# Side-chain swaps in a minibinder for phosphoribosyl-dephospho-CoA transferase

The target was phosphoribosyl-dephospho-CoA transferase from Bradyrhizobium.

Target sequence: MPGEATGLALGLPLPPSAGKKRISLLVDLGHVASIARPPLLRQARAYAPLNWWSTLDRLDALALRHAVNVRVFGSLAWQSLTGLDYVSNRSDLDVLLEFQGETDIDRFVAEVAAIEADAPMRLDGELMGADGDAVNWREVHGGASELLVKSIERVALLGRHQFISGAMGS

Starting binder: MSDDDDDVPTPALFENPRGEIVTVVPPDDTVKARLDDDEELAVERDGDGGLRITYPDFIVEWVDGRLSIRPL

Predicted starting complex, target first:
């Protein structure tokens, strides 16, 4: 039972100035000091381009009304963590939309679409329920009867109703 | 020269596949790293105890809690 196959697969994205490359590592669990959720959108806001601020504020306000935490990943997350220039004029806003309780998900995604319609960037949003399963917000907004559900261990198609019931804890 | 703070590793930040932020204390000797194209990287601890990854054209390191990328 050697420790060769034991480890956590990690990545470090590099900024565009370094060619947008990604360094990957396999790290023994004994060297992990902590694991934290992605940065909150409100924490990352100050690092975003000024022309994004209105969109971020609208998204935070929507999330507050619906008991949703908004976290960032991708270029804005790493810009906020490092201070290096990750966000470009071609960057998406990559968000994780964590439901904290019951939410009218159809109304929520309709309001996300309205925000994106006036936004200077594309919203690439994952809706995540308490069970940690996630789906792309556009699949829900588009009315798909089956959703591509991603979890830590698998990707699967689930019925729309099955996902919503699991995500809302009902 | 100091009390118990000599050679304390500087934590480095990475992400897992779900985008969670993982804080790593650099090990003495056993981190294997790859760039996108599976190119093997030289991995070492620098003089400040931080993690340094050397690539042919640049160095990537966590120094004093900051990510630094500098050309060779």
């Amino acid at each position: 039972m050697p420790g060769e196959a034991t480890g956590l697969a990690l990545g470090l994205p590099l900024p565009p100035s370094a060619g947008k490359k990604r360094i990957s590592l396999l790290v023994d669990l004994g060297h992990v000091a902590s694991i934290a959720r992605p940065p909150l959108l409100r924490q990352a806001r100050a690092y975003a381009p000024l022309n994004w601020w209105s969109t971020l504020d609208r998204l935070d306000a929507l999330a507050l009304r619906h008991a949703v935490n908004v976290r960032v990943f991708g270029s804005l997350a790493w810009q906020s963590l490092t201070g290096l220039d990750y966000v470009s004029n071609r960057s998406d806003l990559d968000v994780l939309l964590e439901f904290q309780g019951e939410t009218d998900i159809d109304r929520f995604v309709a309001e996300v679409a309205a925000i994106e319609a006036d936004a200077p960037m594309r919203l690439d949003g994952e809706l995540m329920g308490a069970d940690g399963d996630a789906v792309n917000w556009r699949e829900v907004h588009g009315g798909a009867s089956e959703l591509l559900v991603k979890s830590i261990e698998r990707v699967a198609l689930l019925g729309r109703h099955q996902f919503i019931s699991g995500a809302m804890g009902s | 020269m100091s009390d118990d703070d000599d050679d304390v590793p500087t934590p480095a930040l990475f992400e897992n596949p779900r985008g969670e932020i993982v804080t790593v204390v650099p090990p003495d000797d056993t981190v294997k790293a790859r760039l996108d194209d599976d190119e093997e990287l030289a991995v070492e601890r620098d003089g400040d105890g931080g993690l340094r990854i050397t690539y042919p054209d640049f160095i990537v390191e966590w120094v004093d809690g900051r990510l630094s990328i500098r050309p060779l």

All structures and binding effects described here came from computation, not experiment.

## V24K + V60W

Binder V24 lay against target V27, and binder V60 against target L14 and I23. Swapping both left the design far behind the starting binder in the prediction, and it was not kept. No reliable binding position emerged, so the new contacts were unknown. Either a charge or a bulky ring could have disrupted these hydrophobic sites.

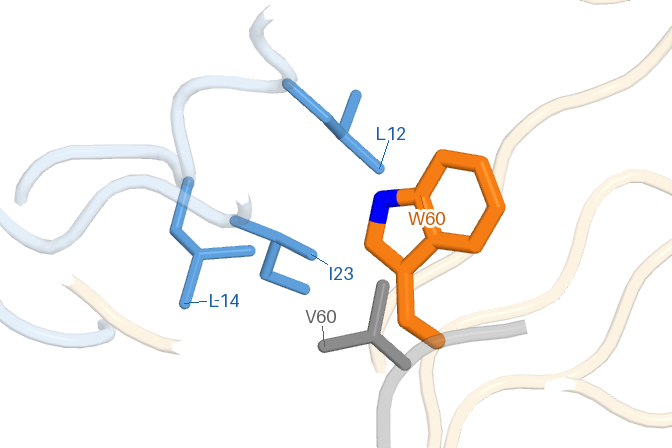
V60W beside target L12, L14 and I23, with the old side chain gray, the new one orange and target residues blue. Dashes in these pictures mark polar contacts in a single prediction; the discussion ignores those that don't recur across predictions.

## N16Q + P17E

Binder N16 grazed target A9, L10 and I35, while binder P17 only brushed target A9. The pair was predicted to be harmless but no improvement, and was left out. Q16 reached target L8, E17 found no lasting partner, and binder R18 lost target I152. Both positions probably lay too far out to matter much.

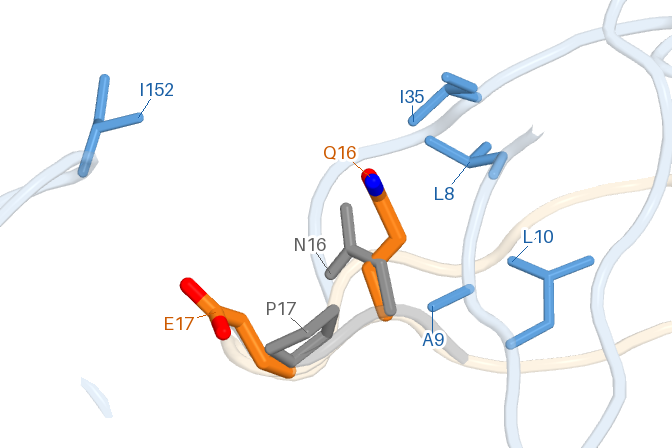
N16Q + P17E with target L8, A9, L10, I35 and I152.

## E15D

Binder E15 made a backbone hydrogen bond to target G11, a salt bridge to target R22 and a hydrogen bond to target W78, and also touched target P13. With aspartate, the modelled interaction stayed about level, so E15 remained. D15 lost some close contact but preserved those polar bonds, which likely explained the tolerance.

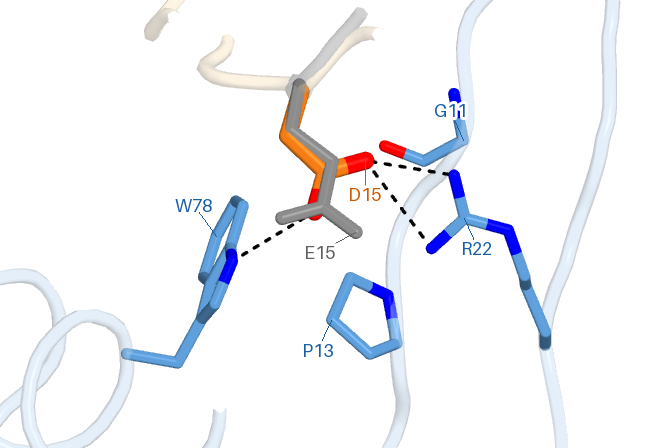
E15D with target G11, P13, R22 and W78.

## L13E

Binder L13, in the first strand, rested on target W78 and L81. The swap came out ahead in the prediction, and this became the working design. E13 only skimmed target L12 and W78. Elsewhere, binder D37 gained a hydrogen bond to target S24 and binder W62 met target L12, while binder F58 and V60 lost hydrophobic contacts. The binder may have settled differently, but the contacts did not clearly explain the gain.

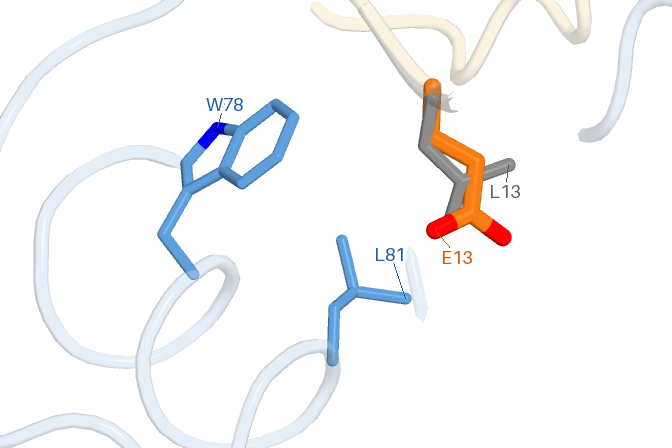
L13E with target W78 and L81.

## R18T + P27A

These binder loop residues touched separate sites, R18 at target I152 and P27 at target H31. The modelled interaction got much weaker, and both swaps were dropped. Each new residue kept its partner, yet binder F14 lost target G11, L12 and L25, and binder E13 formed a backbone bond to target G11. This suggested that the first strand had slipped, though neither swap could be singled out as the cause.

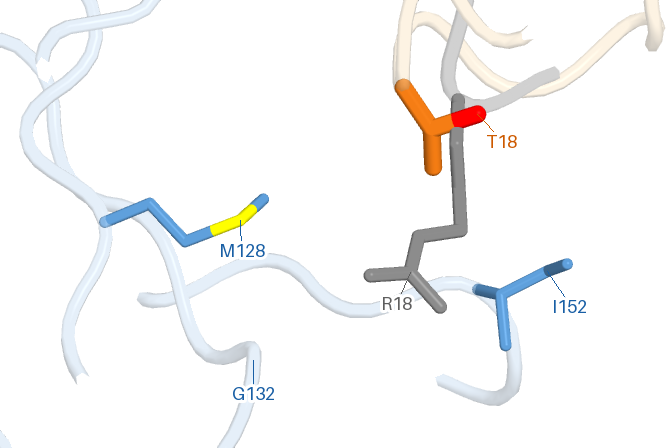
R18T with target M128, G132 and I152.

## L41M

From a binder loop, L41 leaned on target I23. Methionine was predicted to be harmful and was not adopted. M41 made no sustained target contact, and binder D37 lost its bond to target S24, although other binder residues gained contacts with target L14 and I23. Branched leucine probably filled this spot better than a more flexible chain.

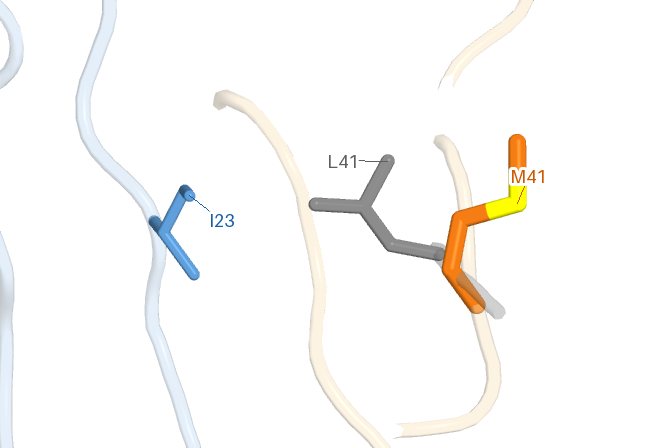
L41M with target I23.

## L35R

Binder L35, in the third strand, sat against target K21. Arginine came out roughly even in the prediction, so the working design stood. R35 merely brushed target R22. Binder D36 lost its backbone bond to that residue, while binder K32 gained one to target L26. These shifts may have offset each other, and leucine appeared dispensable here.

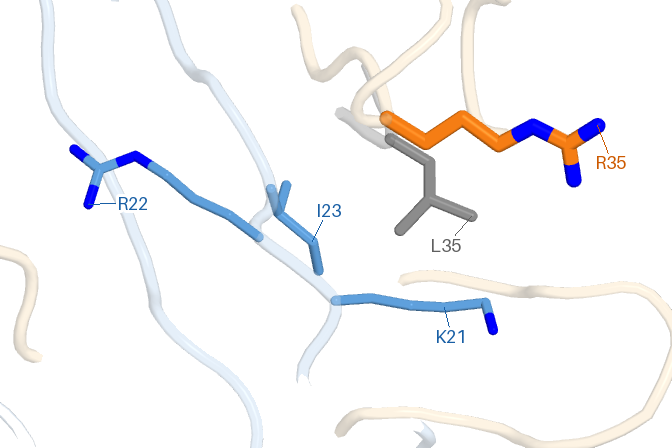
L35R with target K21, R22 and I23.

## K32R + P71A

Binder K32 had only glancing contact with target S24, L25 and L26, and binder P71 had no regular target partner. The modelled interaction was essentially unchanged, and neither swap was retained. R32 kept the same charge and light contacts, while A71 stayed clear of the target, so there was probably little to gain or lose.

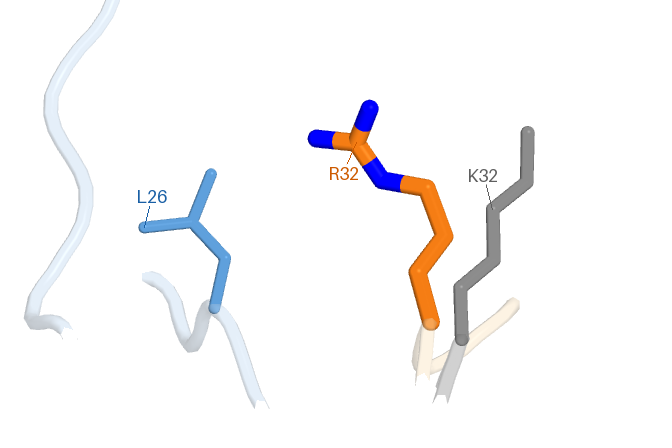
K32R with target L26.

## D36F

In a binder loop, D36 formed a salt bridge with target K21 and hydrogen bonds to the backbone of target R22. This design fell behind in the prediction and was set aside. F36 lay against target S24 instead, the bonds to target K21 and R22 disappeared, and binder D37 lost its bond to target S24. An uncharged ring seemed a poor substitute for a small acid beside this basic stretch.

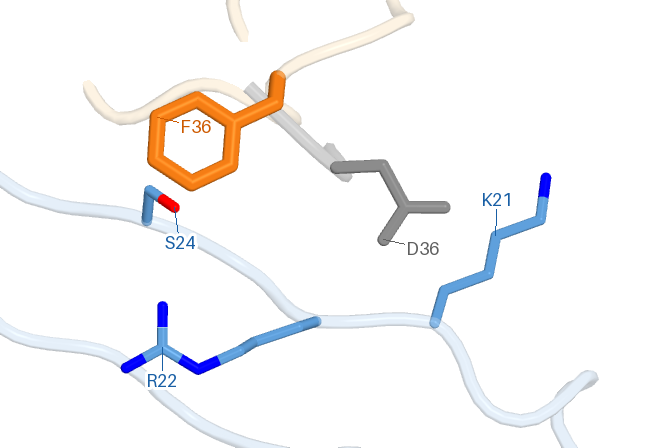
D36F with target K21, R22 and S24.

## F14L + D36R

Binder F14 nestled among target L10, G11, L12 and L25, while binder D36 engaged target K21 and R22. Together the swaps were predicted to be very harmful, and the working design stayed as it was. L14 kept the phenylalanine's partners. R36 gave up the aspartate's bonds and brought a positive charge close to target R22. That repulsion was the likelier cause, though the pairing did not isolate it.

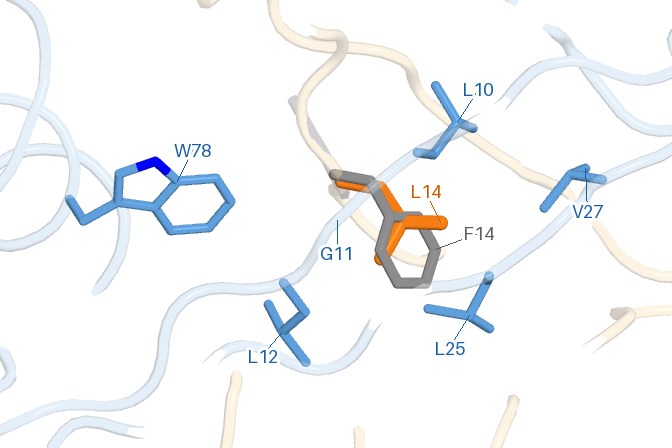
F14L with target L10, G11, L12, L25, V27 and W78.

## L67Y

Binder L67, in the last strand, fitted against target L12, T82 and L84. Tyrosine made the modelled interaction weaker, so leucine stayed. Y67 kept those partners, reached target W78 and hydrogen-bonded to target Y86, while binder V31 lost target L25. The extra contacts did not account for the decline, but the larger ring may have crowded the site.

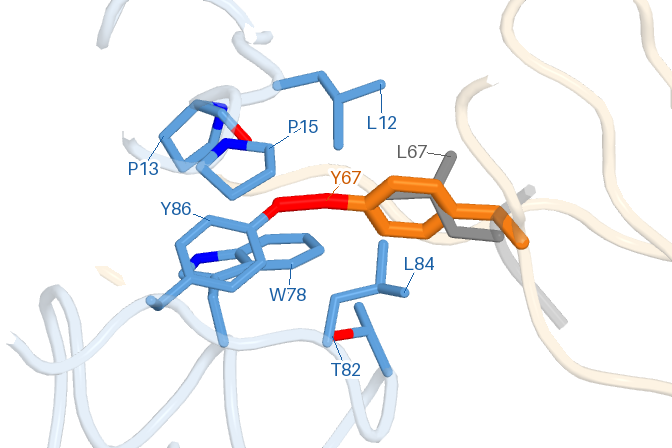
L67Y with target L12, P13, P15, W78, T82, L84 and Y86.

## E15Y

In the working design, binder E15 still bonded to target G11, R22 and W78 and touched target P13. Tyrosine was predicted to make little difference and was not carried forward. Y15 kept the backbone bond, traded the salt bridge for a hydrogen bond to target R22, and lay along target G11, L12, P13 and W78. A negative charge therefore seemed optional, perhaps because broader contact compensated.

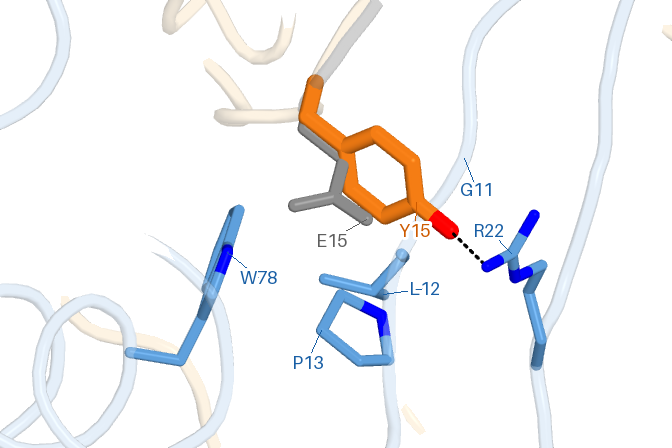
E15Y with target G11, L12, P13, R22 and W78.

## N16Q

Binder N16, lightly touching target A9, L10 and I35, was now swapped alone. The design finished level in the prediction, and N16 remained. Q16 grazed the same residues plus target L8. Binder R18 again lost target I152 without evident cost, suggesting that this contact contributed little.

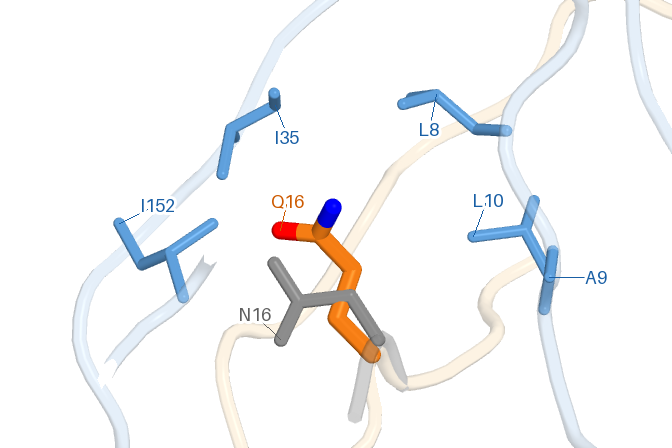
N16Q with target L8, A9, L10, I35 and I152.

## L67S

Serine replaced binder L67, the partner of target L12, T82 and L84. The modelled interaction became far weaker, and the swap was discarded. S67 lost target L12 and scarcely reached the other two. Taken with the tyrosine result, this suggested a need for a medium-sized hydrophobic side chain, with too little bulk costing more than too much.

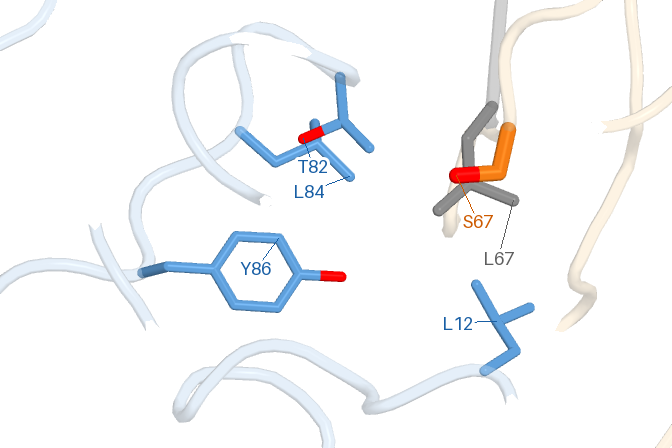
L67S with target L12, T82, L84 and Y86.

## V31E

Binder V31, in a loop, covered target L25. Glutamate came out behind in the prediction and went no further. E31 held no stable target contact, although binder A33 moved against target L25 and binder R66 bonded to the backbone of target T82. A charged group was probably ill suited to covering a leucine.

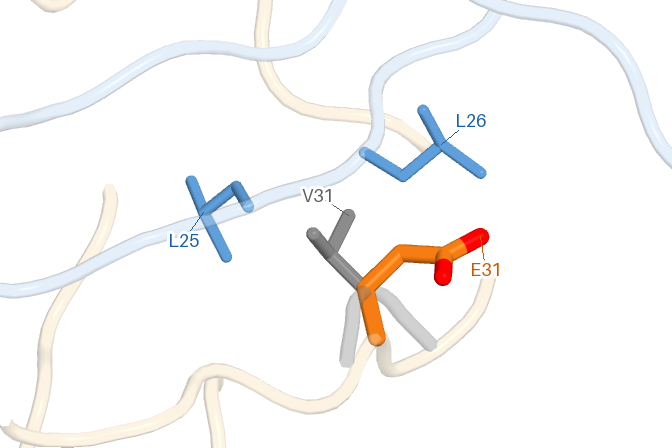
V31E with target L25 and L26.

## F14L + L35D

Binder F14 contacted target L10, G11, L12 and L25, and binder L35 contacted target K21. The combination was predicted to be helpful and became the working design. L14 retained the target's leucines, while D35 sat loosely beside target K21, R22 and I23. Binder D37 exchanged its bond to target S24 for a salt bridge with target K21, and binder V24 and A33 gained target H31 and L25, respectively. Extra negative charge may have suited the basic stretch, but neither swap was tested alone. The result did support D36R as the main problem in the earlier F14L pair.

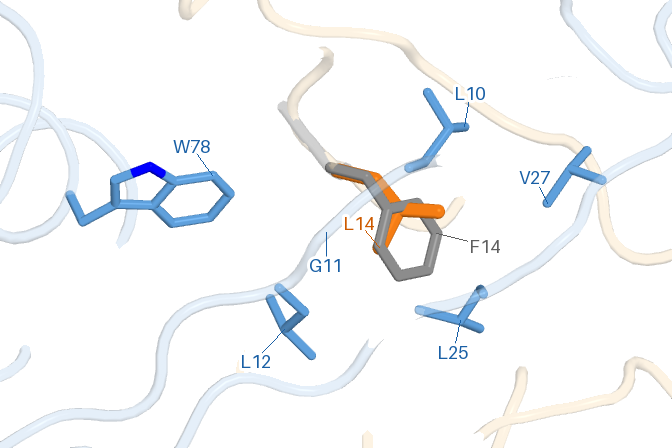
F14L with target L10, G11, L12, L25, V27 and W78.

## The resulting design

The best design carried L13E + F14L + L35D. It came out far ahead of the starting binder in the prediction, with a confidently modelled interface.

Final binder: MSDDDDDVPTPAELENPRGEIVTVVPPDDTVKARDDDDEELAVERDGDGGLRITYPDFIVEWVDGRLSIRPL

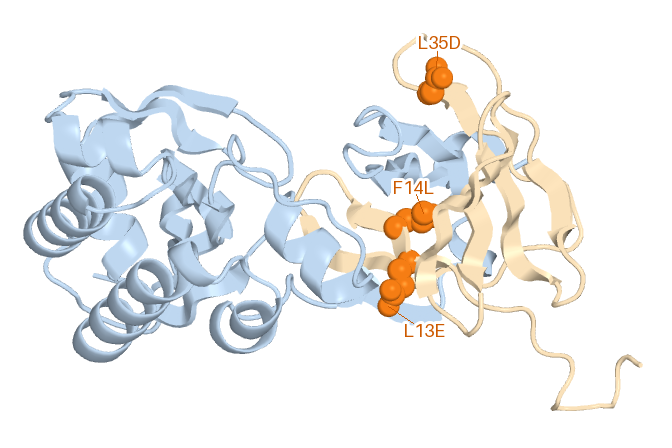
The whole final complex, with the target pale blue, the binder pale orange and side chains that differ from the start as orange spheres.

## What the predictions favored

The modelled interface rested on backbone pairing. Binder E15 bonded to target G11, binder I21, T23 and V25 ran along the target between A36 and H31, and binder K32, R34 and D36 paired with target L26, S24 and R22.

Around that framework, the predictions favored moderate hydrophobic side chains. Binder position 67 did best with leucine against target L12, T82 and L84, with tyrosine and especially serine falling behind. Binder L41 was preferred to methionine at target I23, and binder V31 to glutamate at target L25. Binder position 14 covered target L10, L12 and L25 with either phenylalanine or leucine.

Near target K21 and R22, the predictions favored acidic residues, particularly binder D36, where an aromatic or positive side chain was best avoided. Binder position 35 tolerated arginine, and aspartate there belonged to the best design. Binder position 13 preferred glutamate to leucine, while position 15 accepted glutamate, aspartate or tyrosine, each bonding to target R22. The swaps tried at binder positions 16, 17, 32 and 71 changed little. The pairs V24K + V60W and R18T + P27A carried large predicted penalties, with the responsible swap in each unresolved.